Substitutions in a two-helix minibinder against a DUF4864 protein

Our starting design is a 71-residue minibinder whose two helices lie against a DUF4864 domain-containing protein from Rhodobacterales. Every structure and binding effect here is a computational prediction, with no experimental measurement behind it.

The target: MFRPMIAAMLFLAGLSFSHPARADDPAAIEAVILSQIDAFRADDFDTAFTFASPNIRRIFRTPDRFGQMVREGYPMVWRPASVQFAPLIEAPDGWVQRVLFTDADGRLHIARYQMIRDGGAWRIDGVALERDAQQGV

The starting binder: MSKEEKKKIIIIFNKLFSLYGELKGRLREAKERKEKGENSEEIEKEIKFLEEKIEIVIEKMQILDELYASQ

From the binder's first helix, Ile10, Phe13 and Phe17 cover a nonpolar target patch that includes Ile56, Ile59, Phe60 and Met69, while Asn14, Tyr20 and Lys24 reach the target strand running from Asp125 to Leu129. The second helix sets acidic side chains against the target's Arg58, Arg61 and Arg65. Each variant is built on, and compared with, the best design so far, which we call the working design.

1. We begin with Ser18 to Ile, where the serine only grazes the target's Ala128. According to the prediction, this makes the binder much better at holding the target, and it enters the working design. Isoleucine lightly touches both Ala128 and Leu129. A nonpolar side chain plausibly suits those neighbours, though such faint contacts hardly explain so large a gain.

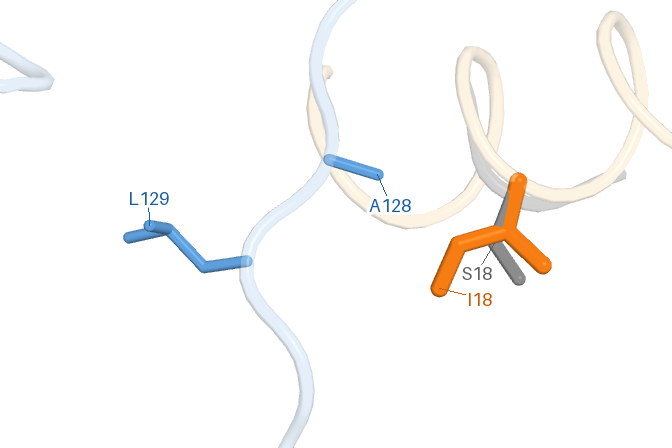
Ser18 to Ile beside Ala128 and Leu129, with the old side chain gray, the new one orange and target residues blue. Throughout, dashed lines are the polar contacts of just the one model drawn; the discussion ignores those that don't recur across predictions.

2. Next is Tyr20 to Gly. The tyrosine hydrogen-bonds to the target's Asn55 and Asp125 and rests against the latter. Predicted binding strength is lower than for the working design, so tyrosine stays. Glycine makes no lasting contact, and the binder's Phe17 shifts from target Ile59 and Phe60 toward Val127. Losing the ring probably loosens the neighbouring packing too.

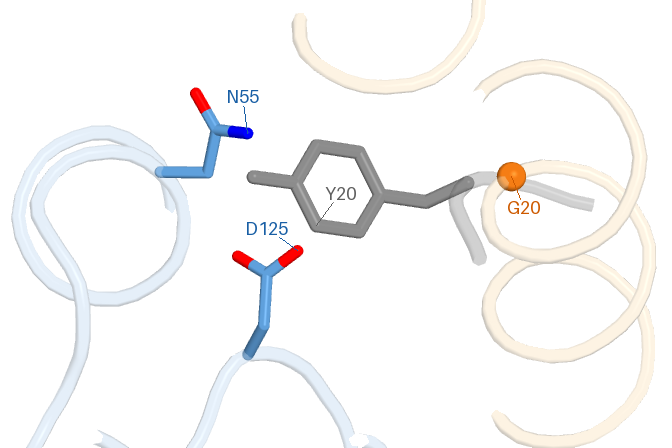
Tyr20 to Gly, with the target's Asn55 and Asp125.

3. Now we combine Ile10 to Tyr, Gln62 to Met and Ala69 to Tyr. On the target, Ile10 meets Met69 and Gly73, Gln62 lies against Arg58 and Ile59, and Ala69 meets Arg65. Predicted affinity goes down sharply. The tyrosines add contacts with target Glu72 and Gln68, while methionine forfeits glutamine's hydrogen bond to the Arg58 backbone. The rings may be too bulky, but we cannot separate the causes.

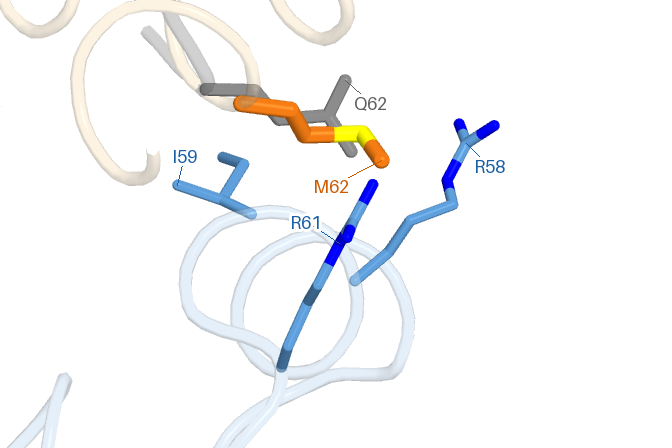
Gln62 to Met, with the target's Arg58, Ile59 and Arg61.

4. Consider Tyr20 to Phe, Asp65 to Ser and Ala69 to Gly. Tyr20 bonds to target Asn55 and Asp125; Asp65 touches target Phe60 and forms a salt bridge with Arg65, which Ala69 also touches. With these substitutions, modelled binding would probably be untouched, and we keep the working design. Phenylalanine rests on Asn55 and Asp125, serine bonds to the target's Ile59 backbone, and glycine makes little contact. The ring at position 20 seems to matter more than its hydroxyl, although new bonds to target Gln114 may compensate.

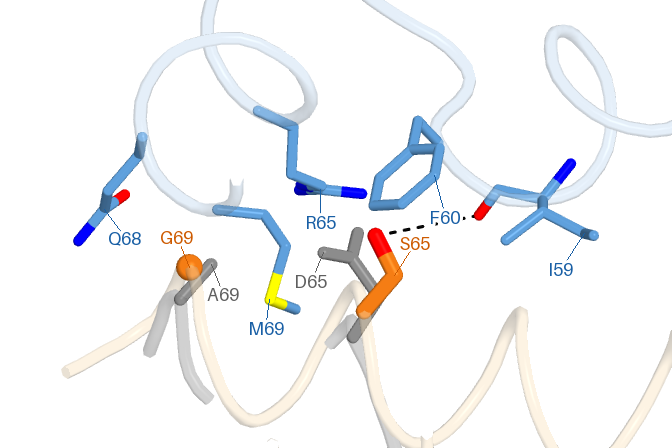
Asp65 to Ser and Ala69 to Gly, near the target's Ile59, Phe60, Arg65 and Gln68.

5. Here we have Lys6 to Phe, Asn14 to Ala and Glu32 to Lys. Lys6 pairs with target Glu72, Asn14 hydrogen-bonds to target Tyr74 and the Leu129 backbone, and Glu32 has no regular partner. The prediction makes this binder much worse at holding the target, and yields no reliable placement. Removing polar anchors at positions 6 and 14 is a plausible cause, though neither is tested alone.

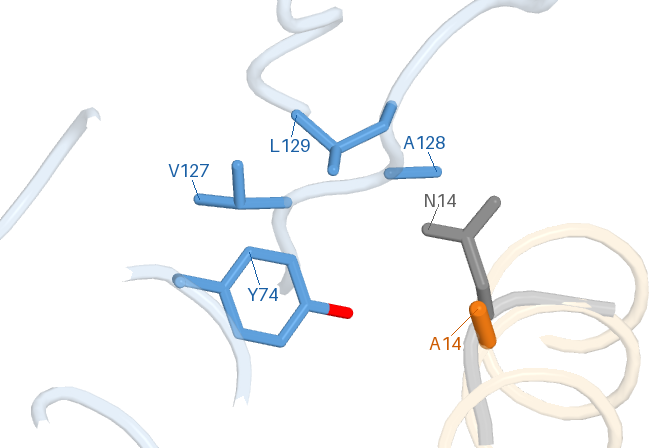
Asn14 to Ala, overlaid on the earlier pose near the target's Tyr74, Ala128 and Leu129.

6. Ile11 to Glu replaces a residue that just brushes the target's Arg131. Computed binding strength seems level with the working design, which stands. Glutamate forms no lasting salt bridge despite the nearby arginine, suggesting that this position is peripheral.

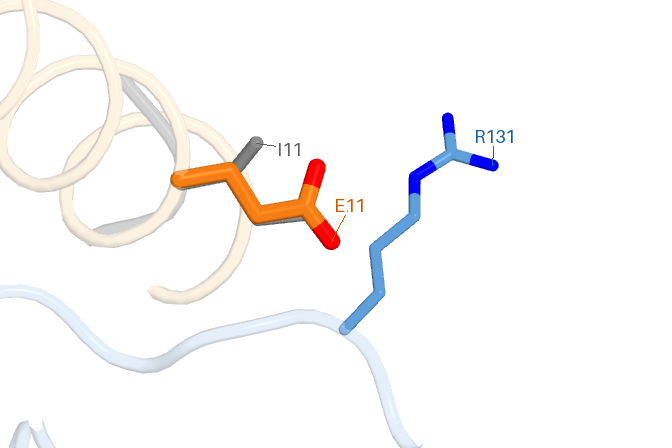
Ile11 to Glu, with the target's Arg131.

7. Take Ile11 to Met, Asp65 to Pro and Tyr68 to Asp. Ile11 skims target Arg131, Asp65 engages target Phe60 and Arg65, and Tyr68 lies on target Met69 and bonds to Glu72. Predicted affinity falls steeply. The binder shifts, the new residues make little or no contact, and its Lys6 loses Glu72. Proline probably distorts the helix, while aspartate trades a ring for a charge that Glu72 could repel.

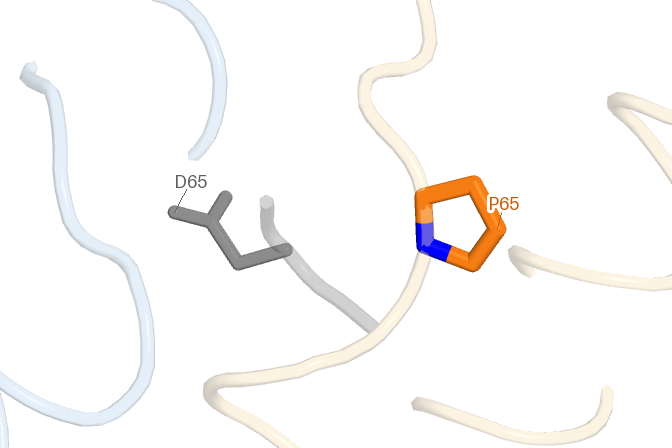
Asp65 to Pro, with the old binder overlaid on the new pose and no target residue near enough to draw.

8. Now come Tyr20 to Arg, Gly21 to His and Glu29 to Val. Tyr20 holds target Asn55 and Asp125, Gly21 grazes target Asp93 and Gln114, and Glu29 grazes Pro92. Modelled binding would probably be badly compromised. Yet arginine pairs with Asp125 and histidine bonds to Asp93, while valine loses contact. The binder's Phe17 leaves target Ile59, so the new polar contacts may come at the expense of the overall fit.

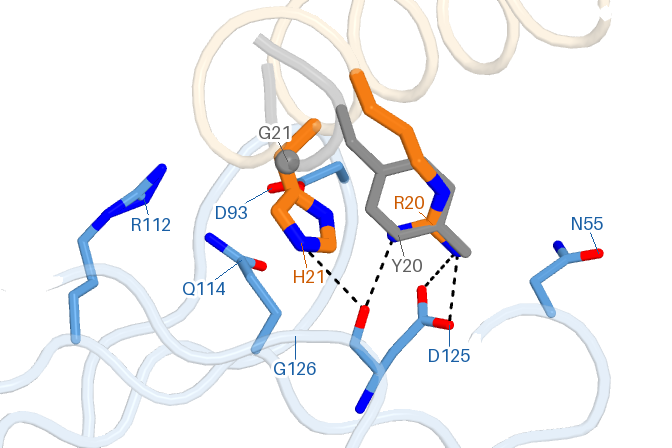
Gly21 to His and Tyr20 to Arg, near the target's Asn55, Asp93, Gln114 and Asp125.

9. We turn to Ile10 to Leu, Glu29 to Gln and Glu32 to Ser. Ile10 sits on target Met69 and Gly73; the glutamates make little or no contact. According to the prediction, the binder is no better or worse, and nothing carries forward. Leucine keeps the same partners, presumably because it matches isoleucine in size and chemistry, and the other sites stay marginal.

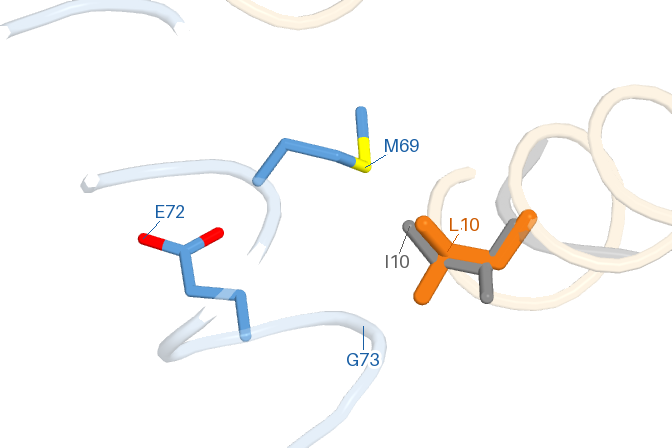
Ile10 to Leu, with the target's Met69, Glu72 and Gly73.

10. This variant has Ile58 to Met, Glu66 to Gln and Tyr68 to Phe. On the target, Ile58 contacts Asn55, Arg58 and Ile59, Glu66 pairs with Arg61, and Tyr68 meets Met69 and Glu72. Predicted binding strength is level with the working design, which we retain. Methionine and phenylalanine preserve their sites' packing, while the Arg61 salt bridge and Glu72 hydrogen bond disappear. Those exposed polar links may contribute little.

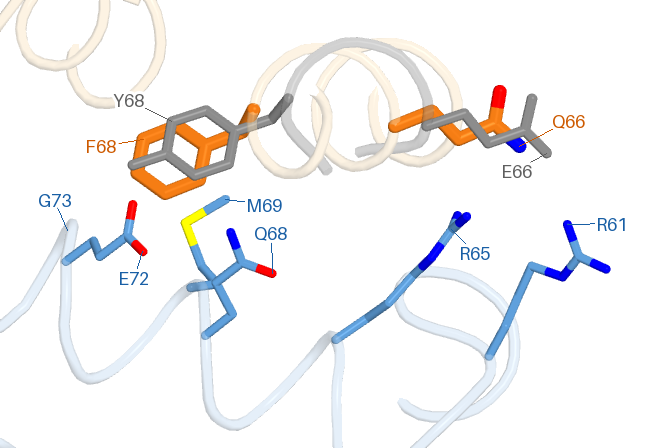
Tyr68 to Phe and Glu66 to Gln, near the target's Arg61, Met69 and Glu72.

11. Next are Tyr20 to His, Ile58 to Asp and Asp65 to Glu. Their target partners are Asn55 and Asp125 for Tyr20; Asn55, Arg58 and Ile59 for Ile58; and Phe60 and Arg65 for Asp65. Predicted affinity drops heavily. Glutamate reaches both Arg61 and Arg65, but histidine scarcely makes contact and aspartate keeps only Asn55, through a hydrogen bond. Lost packing likely outweighs the added salt bridge.

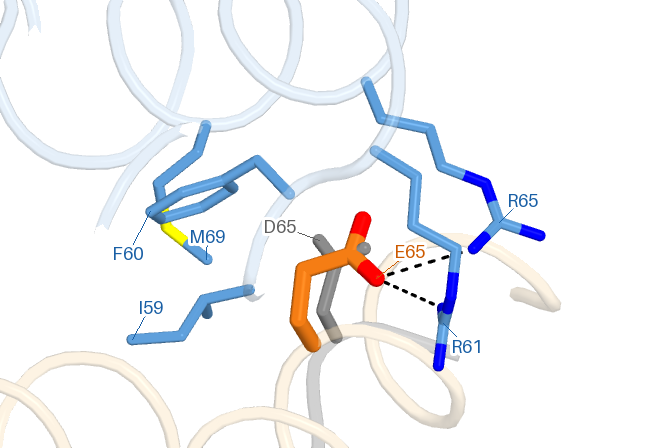
Asp65 to Glu, with the target's Phe60, Arg61 and Arg65.

12. We try Lys6 to His, Gln62 to Asp and Glu66 to Trp. Lys6 pairs with target Glu72, Gln62 contacts target Arg58 and Ile59, and Glu66 pairs with Arg61. Computed binding would probably suffer greatly. Aspartate takes over Arg61, but histidine loses Glu72 and tryptophan merely skims target Arg65. The lysine's loss is one suspect; placing a charge against nonpolar Ile59 is another.

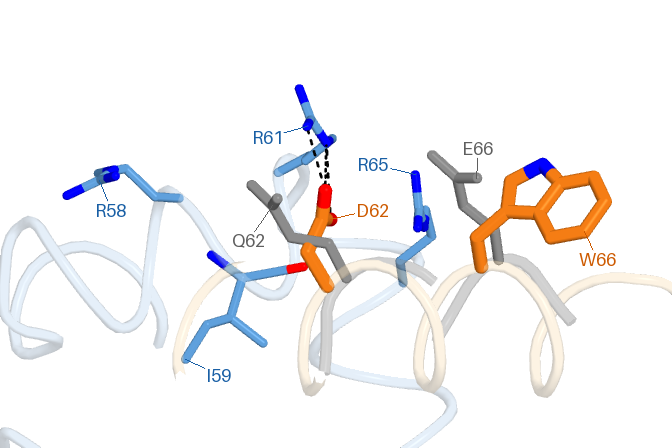
Gln62 to Asp and Glu66 to Trp, near the target's Arg58, Ile59, Arg61 and Arg65.

13. Now for Ile11 to Gln, Phe13 to Leu and Asp65 to Lys. Ile11 brushes target Arg131, Phe13 covers target Phe60 and Met69, and Asp65 pairs with Arg65. The prediction has this binder holding the target far less well, with no dependable pose. Leucine may underfill the nonpolar patch, and lysine may be repelled by the arginine; either or both could be responsible.

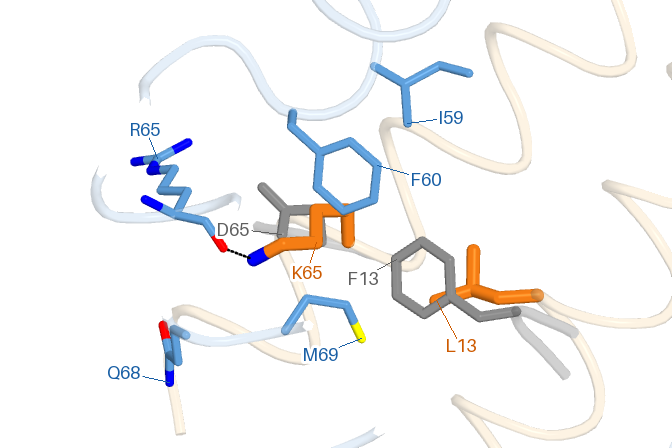
Asp65 to Lys and Phe13 to Leu, near the target's Phe60, Arg65 and Met69.

14. Here we combine Ile11 to Glu, Gly25 to Tyr and Arg28 to Gly. Ile11 grazes target Arg131, Gly25 skims the target loop from Pro92 to Gly94, and Arg28 rests on Gly94. Predicted binding strength is higher than for the working design, and all three carry forward. Tyrosine lies against target Ala91 and Pro92, and the binder's Glu32 now meets Pro92 as well. Since Glu11 alone was neutral, the gain probably comes from the other pair, perhaps with glycine making room for the ring.

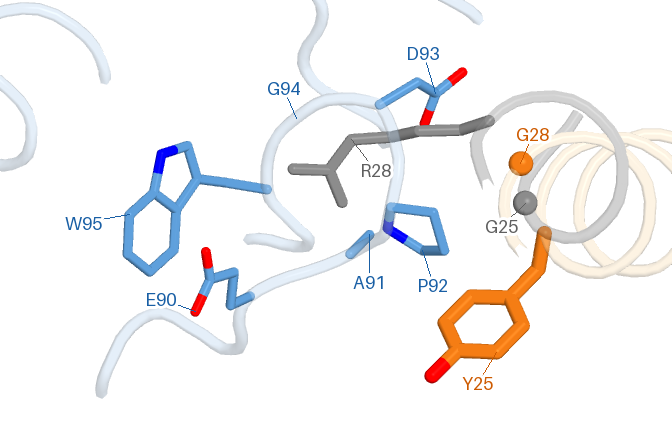
Gly25 to Tyr and Arg28 to Gly, beside the target loop containing Ala91, Pro92 and Gly94.

15. Gly21 to Ala adds a methyl group where the binder hardly touches target Gln114. Predicted affinity stays the same, so glycine remains. Alanine does settle against Gln114, but the added surface is presumably too small to matter.

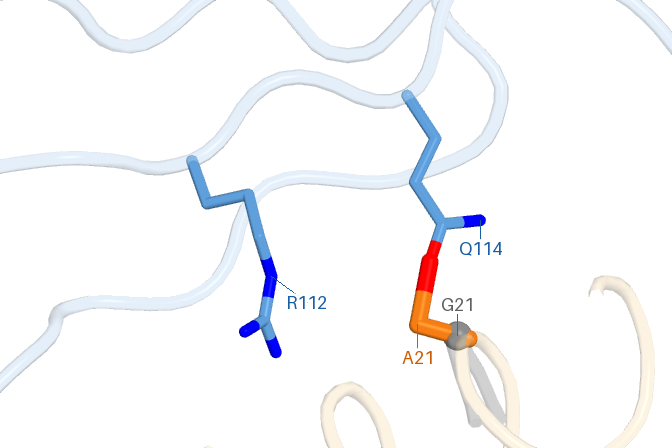
Gly21 to Ala, with the target's Arg112 and Gln114.

16. Consider Ile10 to Val, Glu32 to Gln and Phe49 to Tyr. Ile10 now rests on target Gly73 and Glu32 on Pro92, while Phe49 has no target partner. Modelled binding would probably be unaffected, and the working design stands. Valine and glutamine keep those contacts and tyrosine adds none, as we might expect of conservative replacements.

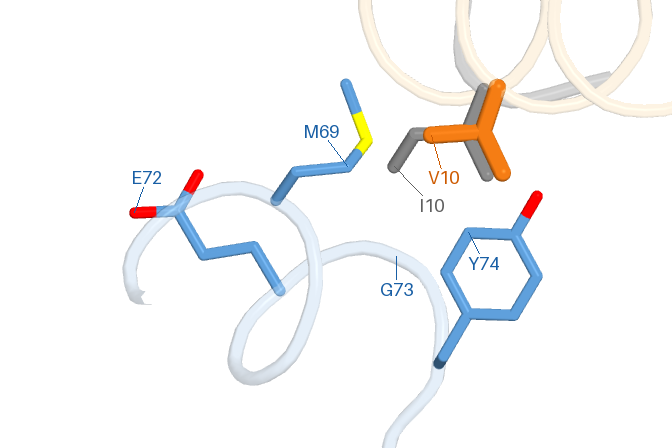
Ile10 to Val, near the target's Met69, Gly73 and Tyr74.

17. Next come Ile12 to Glu, Glu32 to Gln and Gln62 to Ala. Ile12 has no target partner, Glu32 touches target Pro92, and Gln62 touches target Ile59 and bonds to the Arg58 backbone. According to the prediction, the binder holds about as well, so we adopt none of them. Alanine keeps Ile59 without the hydrogen bond, and Gln32 bonds to the Pro92 backbone. The lost bond appears dispensable, or at least replaceable.

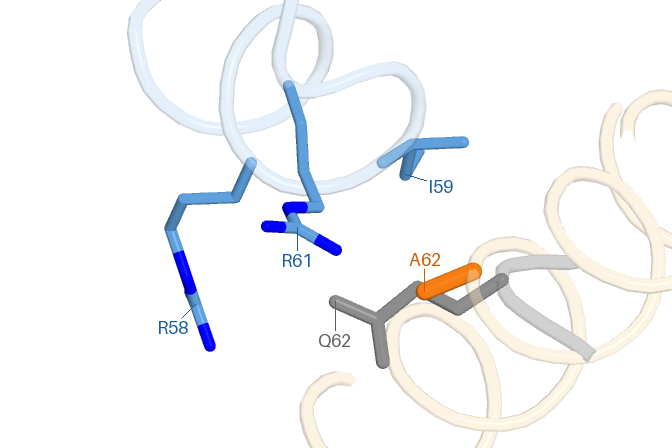
Gln62 to Ala, with the target's Arg58, Ile59 and Arg61.

18. Lys15 to Gly removes a side chain with no regular target contact. Computed binding strength seems level with the working design, which is unchanged. Glycine makes no contact either, so the site probably contributes little to the interface.

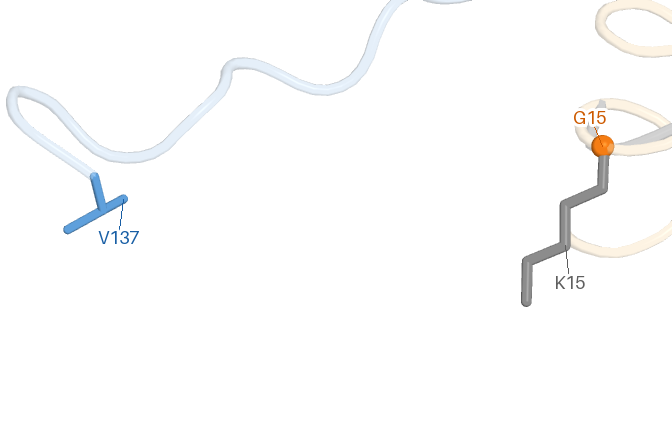
Lys15 to Gly, with the target's Val137.

19. We take Met61 to Val, Asp65 to Val and Ala69 to Glu. Met61 touches target Ile59, Asp65 engages target Phe60 and Arg65, and Ala69 touches Arg65. Predicted affinity stays the same, and we keep the working design. The valines preserve the packing at their sites, while Glu69 takes over the Arg65 salt bridge. Apparently that charge can come from the next helical turn.

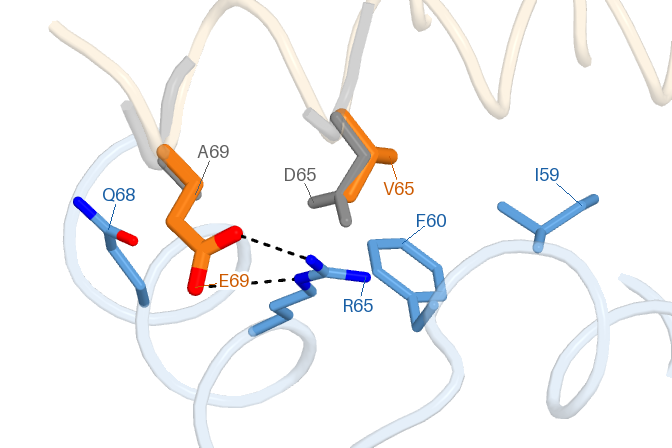
Asp65 to Val and Ala69 to Glu, near the target's Phe60 and Arg65.

The best design overall is variant 14, carrying Ile11 to Glu, Ser18 to Ile, Gly25 to Tyr and Arg28 to Gly. Its interface is confidently modelled, and it is predicted to bind far better than the start.

Its sequence: MSKEEKKKIIEIFNKLFILYGELKYRLGEAKERKEKGENSEEIEKEIKFLEEKIEIVIEKMQILDELYASQ

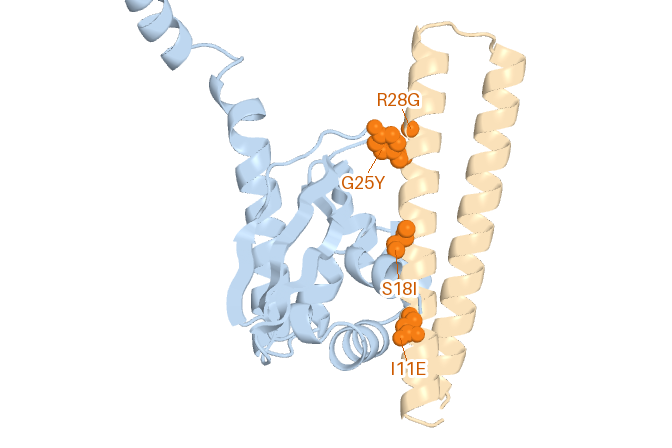
The final complex, with the target pale blue, the binder pale orange and side chains that differ from the start as orange spheres.

So what does this target want? The predictions favor a nonpolar centre, with binder Phe13 and Phe17 over the target's Ile56, Ile59, Phe60 and Met69, supported by aliphatic side chains at binder positions 10, 58 and 61. They favor isoleucine at 18, tyrosine or phenylalanine at 20 and 68, and Tyr25 with Gly28 against the target's Pro92 loop.

Among the binder's polar residues, Asn14 bonding to target Tyr74 and Leu129, and Lys6 pairing with target Glu72, look worth keeping, though the evidence comes from combined substitutions. Binder positions 11 and 15 appear tolerant, and the acid facing the target's arginines can move or sometimes go.

The predictions argue against glycine at binder position 20 and, less directly, against bulky rings at 10 and 69, proline or lysine at 65, and aspartate at 58 or 68. Above all, they favor preserving close packing over trading it for extra salt bridges.